# Editing a minibinder against a CHY-type domain-containing protein

The target is a CHY-type domain-containing protein: MDTNRTETDGRGITADDTGDSDRRTTRIPDTDGRFVVPLRGVAVDSETRCAHWDSPVDVVALRFGCCEAYYPCDACHDAVTNHEAEPWPRDRFDESAALCGRCRATLPARVFLDADDACPRCGVAFNPGCRAHVDRYFEV

The starting design is a 66-residue minibinder: SLSPEEQARVYLRKLYKYGKKNPKKFFYYYDEFLKALKTLEIEEHIAFMKQFRALLEEVGLAGWKP

Predicted structure:
Amino acid sequence: MDTNRTETDGRGITADDTGDSDRRTTRIPDTDGRFVVPLRGVAVDSETRCAHWDSPVDVVALRFGCCEAYYPCDACHDAVTNHEAEPWPRDRFDESAALCGRCRATLPARVFLDADDACPRCGVAFNPGCRAHVDRYFEV
Amino acid sequence: SLSPEEQARVYLRKLYKYGKKNPKKFFYYYDEFLKALKTLEIEEHIAFMKQFRALLEEVGLAGWKP
């Protein structure tokens, strides 16, 4: 598989960049076929990094209260849908709302929020920066 | 009227201006920046996000993530 992206400002994979043939952009109604759960986003790699957040610890995708699919971040949601992201509702915190990009476990919102910046199944580190803005993603 | 590309550049300047000095305005211009990126080709979208991530380092917001 070969990337068709160029060395222009648009390459999230180079720069130069990057895991390039590994990146997929998906919009409604399509989902990324590498995942057994519905997943969408911009330039998403096999561990759910995206065009917006691409560090080694950016390995989480989330559901929003407005959608069925998982997205690597809110910017991915907004780029590939036609509506505003809604935080995951508090009364659904026992439902799966996070996906570990490394081991592909789905996690209930409560379990994800209680985790210590790491996947409780495989131990991969999650980006601790998300704690500062948790109310953007979950009704807390 | 500015093109989405020109708007994105304006919003990056606003993000530099406010940095961690005004978190509410920083978030506001981050959201406006993303709206401007939504209509761009994927490669331009990605390139602007690289500039924004570099901006975070420069304004002392390394580790910032919404």

The site combines target loops, which carry Val42, His52, Trp53 and Asp58, with helical stretches bearing Asp74, Ala75, Asp78, His133, Arg136 and Tyr137. The binder meets it with its second and third helices and its C-terminal tail.

All structures here are predicted, and every outcome comes from scoring those models, not from measurement. Each candidate makes one edit to the working design, the best sequence so far.

## Phenylalanine in place of Met49

Met49, in the binder's third helix, rests against the target's Ala51 and His52. What does an aromatic ring do here?

The modelled interface improves greatly, and this candidate becomes the working design. Phe49 touches the target's His52, Trp53 and Ala75, and its rigid ring probably fits these aromatic neighbours better than a flexible methionine. Other contacts rearrange too: the binder's Tyr30 trades the target's Trp53 for a hydrogen bond and packing with Asp74, while the binder's Arg53 gains a salt bridge to the target's Asp54.

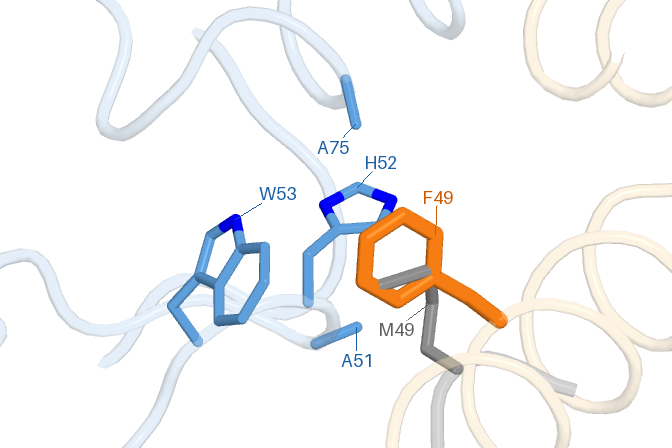
Phenylalanine (orange) in place of Met49 (gray), with the target's Ala51, His52, Trp53 and Ala75 in blue. In every panel, a dashed line is a polar contact in that particular model; the description keeps to bonds found in a majority of the models.

## Asparagine in place of Leu56

Further along that helix, the binder's Leu56 leans on the target's Trp53. Can a polar residue of similar size do the job?

The predicted effect is strongly negative. Asn56 only grazes Trp53, and the binder's Lys65 loses its backbone hydrogen bond to the target's His133. An amide is likely a poor substitute for leucine's hydrocarbon against the indole ring.

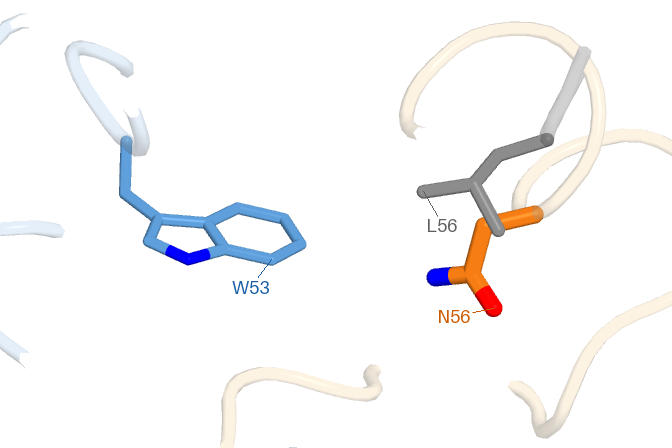
Asparagine in place of Leu56, beside the target's Trp53.

## Glutamine in place of Lys65

In the binder's tail, Lys65 forms a salt bridge with the target's Asp58, lies against Trp53, Asn127 and Cys130, and bonds to His133 through its backbone. What happens with a neutral side chain?

This edit is expected to reduce affinity sharply. Gln65 retains the Trp53 contact and the backbone bond but lets go of Asp58, Asn127 and Cys130. Lysine's charge and reach both appear to help anchor the tail.

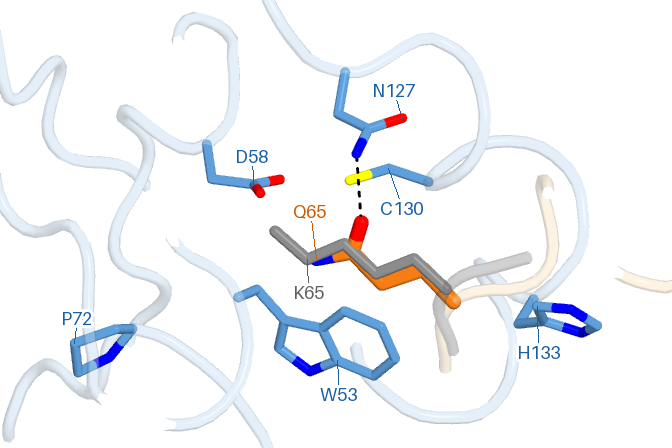
Glutamine in place of Lys65, with the target's Trp53, Asp58, Asn127, Cys130 and His133.

## Asparagine in place of Pro66

Pro66 ends the binder, touching the target's Trp53 and Asp74 and making a backbone hydrogen bond to Tyr137. How does a side chain able to form its own hydrogen bonds compare?

It is far inferior by the score. Asn66 does add hydrogen bonds, to Tyr137 and the backbone of the target's Pro72, but it loses touch with Asp74. Proline's compact, rigid ring may matter more than extra polar contacts.

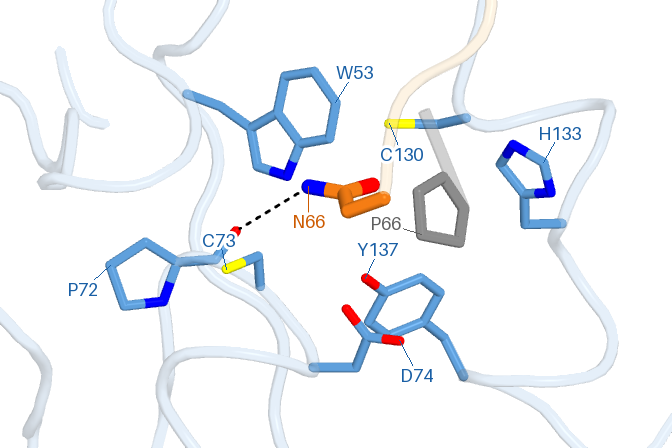
Asparagine in place of Pro66, near the target's Trp53, Pro72, Cys73, Asp74 and Tyr137.

## Tyrosine in place of Asp31

Asp31, in the binder's second helix, makes a salt bridge with the target's Arg136. How does tyrosine fare opposite that arginine?

The modelled interface deteriorates markedly. Tyr31 lies against Arg136 and hydrogen-bonds to it, but the charge pairing is gone, and the binder's Tyr30 loses its packing on the target's Asp74. The arginine seems to prefer a negative partner.

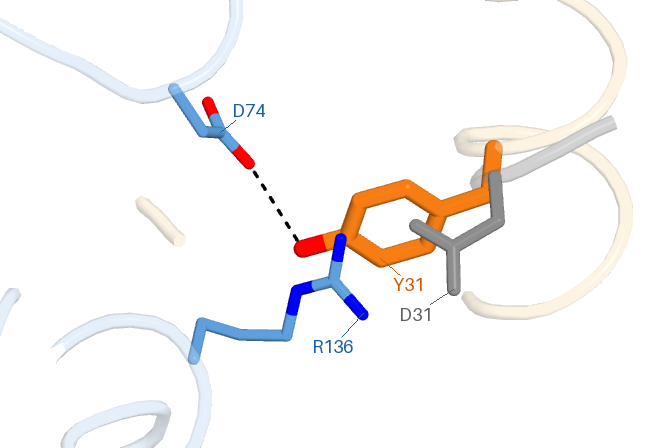
Tyrosine in place of Asp31, with the target's Asp74 and Arg136.

## Leucine in place of Tyr30

Next door, the binder's Tyr30 both touches and hydrogen-bonds to the target's Asp74. Is a plain hydrophobic side chain enough?

The edit is predicted to be very harmful. The model no longer places the binder with confidence, so new contacts cannot be read. Leucine lacks tyrosine's reach and hydroxyl, and losing the bond to Asp74 is a plausible cause.

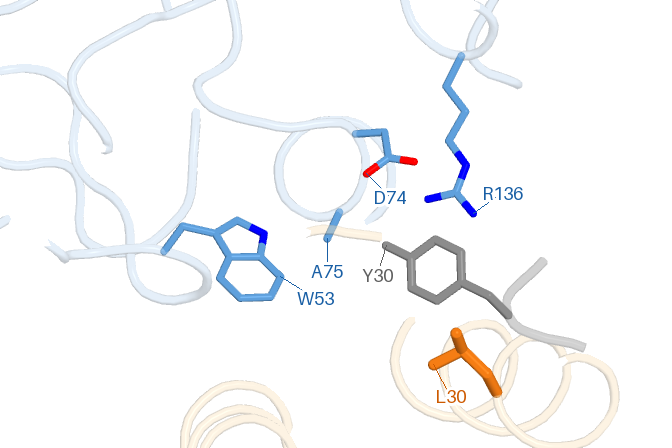
Leucine in place of Tyr30, with the target's Trp53, Asp74, Ala75 and Arg136.

## Tyrosine in place of Phe27

Phe27, also in the binder's second helix, sits against the target's His133 and Arg136. What does adding a hydroxyl change?

This candidate is superior by the score and becomes the working design, carrying Phe49 with it. Tyr27 gives up the Arg136 contact but stays against His133 and now hydrogen-bonds to it, while the binder's Pro66 also comes to touch His133. The likely benefit is a new polar bond with the aromatic packing on the histidine preserved.

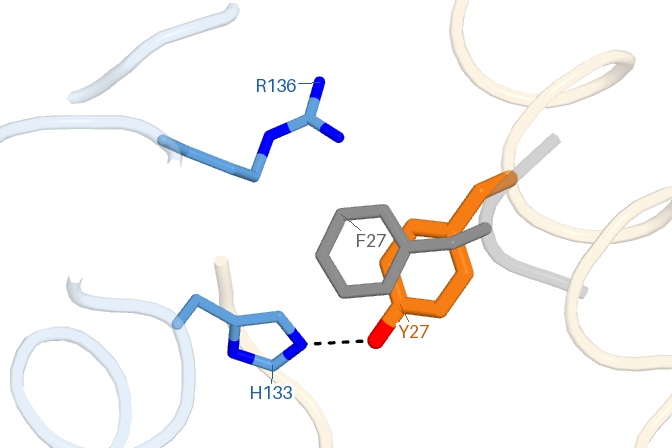
Tyrosine in place of Phe27, beside the target's His133 and Arg136.

## Aspartate in place of Gly63

Gly63, in the binder's tail, has no consistent contact with the target. Is there room for an acidic side chain?

The predicted effect is negative, and the edit is dropped. Asp63 just brushes the target's Gly129, and the binder's Lys38 loses its hydrogen bonds to the backbone of the target's Asp78 and Thr81. Glycine may permit a bend that positions the tail, though the contacts do not establish this.

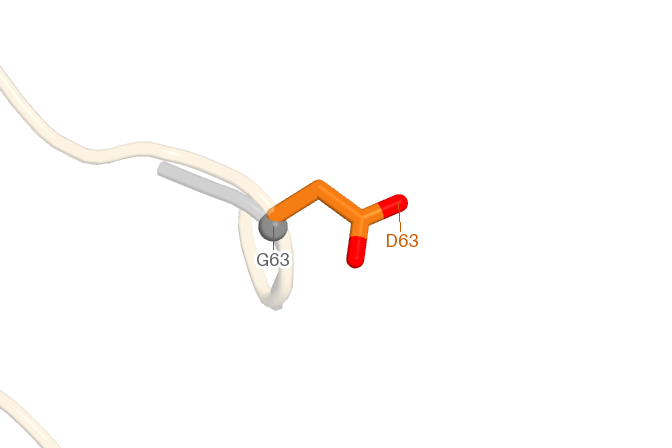
Aspartate in place of Gly63, with no target residue close enough to draw.

## Glutamine in place of Glu32

Glu32 belongs to the binder's second helix and makes no lasting contact with the target. Does its charge matter?

The edit is predicted to be harmless, scoring about the same, so the working design keeps Glu32. Gln32 also stays clear of the target, which probably explains the indifference.

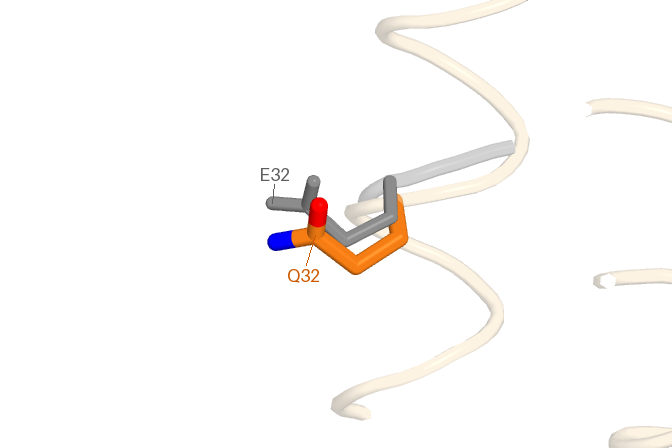
Glutamine in place of Glu32, with no target residue near enough to show.

## Histidine in place of Ile42

Ile42, in the binder's third helix, nestles against the target's Val42. What does a polar ring make of this spot?

Histidine is expected to reduce affinity substantially. It still touches Val42 and also reaches the target's Thr25, while the binder's Lys65 loses contact with the target's Asn127. A branched hydrocarbon is presumably the better match for valine.

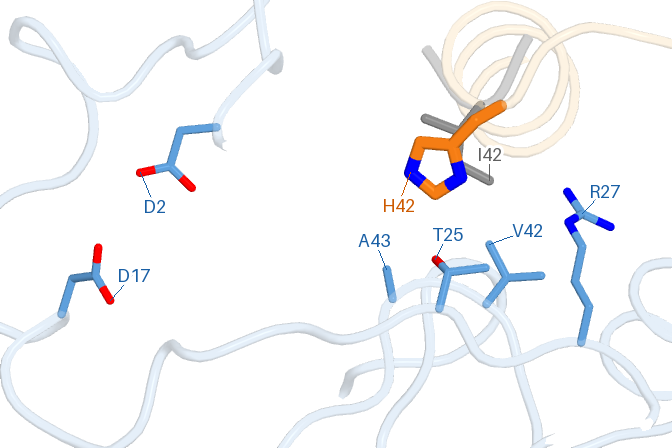
Histidine in place of Ile42, with target residues including Thr25, Arg27, Val42 and Ala43.

## Leucine in place of Asp31

The binder's Asp31 still pairs with the target's Arg136. Could a nonpolar residue of similar shape serve?

The modelled interface deteriorates badly. Leu31 makes only glancing contact with the target's Asp74 and Arg136, and the binder's Tyr27 and Lys65 lose their hydrogen bonds to the target's His133. As with tyrosine here, the missing salt bridge is the likeliest cause.

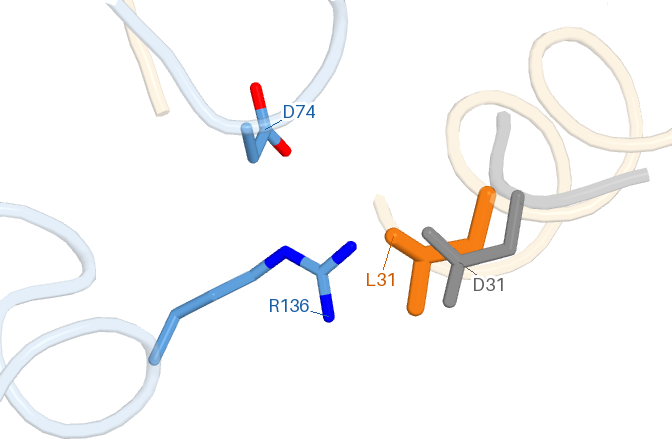
Leucine in place of Asp31, near the target's Asp74 and Arg136.

## Valine in place of Leu56

The binder's Leu56 lies on the target's Trp53. What if the side chain stays hydrophobic but gets shorter?

The candidate is much inferior by the score. Val56 has no reliable contact with the target. Taken with the asparagine result, this suggests the position needs both nonpolar character and enough length to meet the tryptophan.

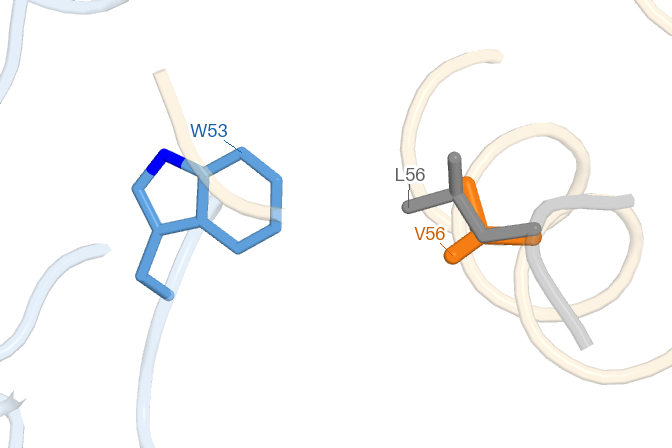
Valine in place of Leu56, with the target's Trp53.

## Tyrosine in place of Pro66

The binder's Pro66 now touches the target's Trp53, Asp74 and His133, and its backbone bonds to Tyr137. How does a large aromatic residue suit the chain's end?

The predicted effect is heavily negative. Tyr66 spreads across the target's Trp53, Cys73, Cys130, His133 and Tyr137, but loses the Asp74 contact and the backbone bond. Asparagine kept that bond and also scored poorly, so the shared cause is more likely the loss of proline's shape and its fit against Asp74.

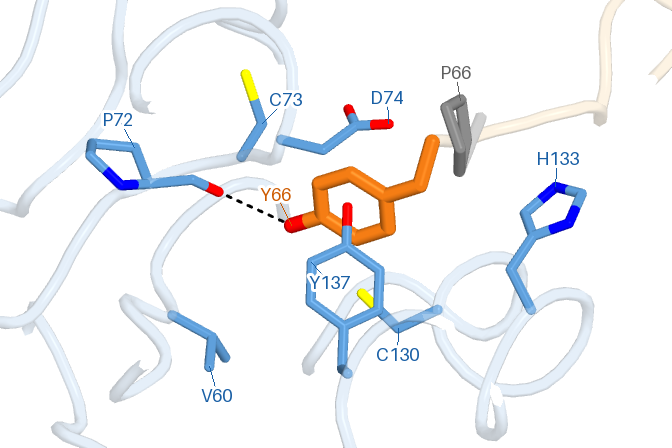
Tyrosine in place of Pro66, with the target's Cys73, Asp74, Cys130, His133 and Tyr137.

## Tryptophan in place of Tyr30

The binder's Tyr30 presents its ring and hydroxyl to the target's Asp74. Can a larger aromatic with its own hydrogen-bond donor stand in?

Tryptophan is predicted to be highly harmful, and no trustworthy binding arrangement emerges. Its bulkier ring holds the donor in a different place, so it may be unable to reproduce tyrosine's bond to Asp74.

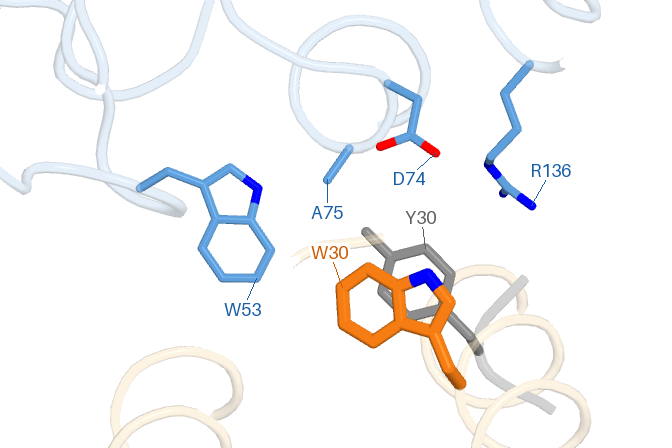
Tryptophan in place of Tyr30, with the target's Trp53, Asp74, Ala75 and Arg136.

## Proline in place of Tyr30

Tyr30 reaches the target's Asp74 from within the binder's second helix. What follows from putting proline there?

A large drop in affinity is expected, and the binder's placement is again uncertain. Like leucine and tryptophan, proline has no hydroxyl to offer Asp74, and it may distort the helix as well.

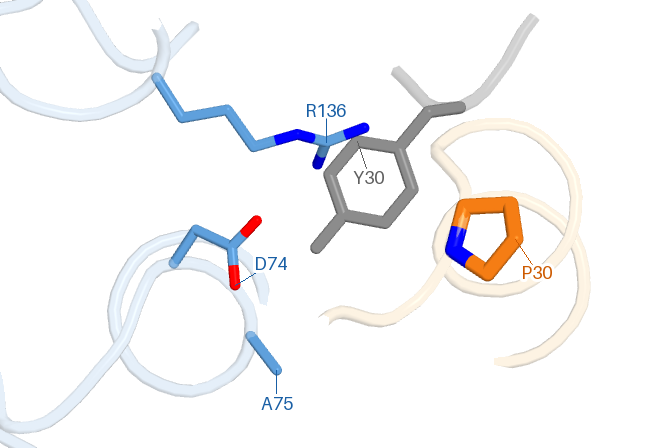
Proline in place of Tyr30, near the target's Asp74, Ala75 and Arg136.

## Glutamine in place of Phe49

In the working design, Phe49 sits against the target's His52 and Trp53. How does a flexible, polar side chain perform?

The modelled interface deteriorates severely, leaving no dependable pose to inspect. Phenylalanine outscores both methionine and glutamine, which suggests that this spot rewards a broad nonpolar surface, especially an aromatic one.

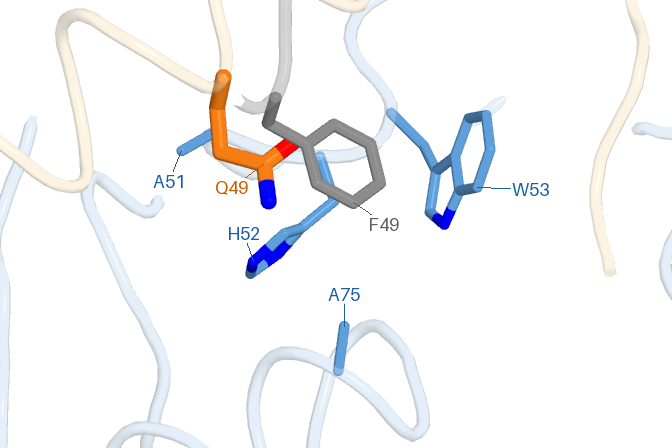
Glutamine in place of Phe49, with the target's Ala51, His52, Trp53 and Ala75.

## The resulting design

The best design overall carries phenylalanine in place of Met49 and tyrosine in place of Phe27. It is far superior to the start by the score, and its interface is predicted with confidence.

Its sequence is: SLSPEEQARVYLRKLYKYGKKNPKKFYYYYDEFLKALKTLEIEEHIAFFKQFRALLEEVGLAGWKP

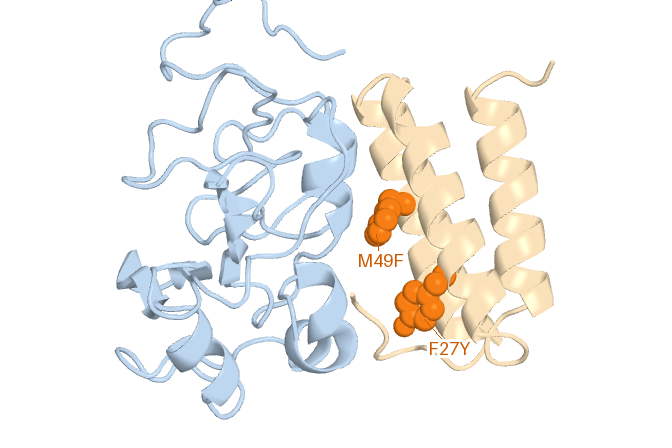
The whole final complex, with the target in pale blue, the binder in pale orange and the edited side chains as orange spheres.

## What this target wants

The predictions favor close packing around the target's Trp53, with an aromatic ring at binder position 49, leucine at 56 and proline at 66. They also favor a branched hydrocarbon at binder position 42, facing the target's Val42.

Around that packing, they favor matched polar partners: the binder's Tyr27 for the target's His133, Tyr30 for Asp74, Asp31 for Arg136 and Lys65 for Asp58. Glycine is preferred to aspartate at binder position 63, while position 32 accepts glutamate or glutamine.

The models argue against neutralizing the salt bridges at binder positions 31 and 65, putting polar residues at 42, 49 or 56, shortening Leu56, or replacing Tyr30 or Pro66. Reaching more of the target is not enough, as His42, Asn66 and Tyr66 each find new partners and still score far lower.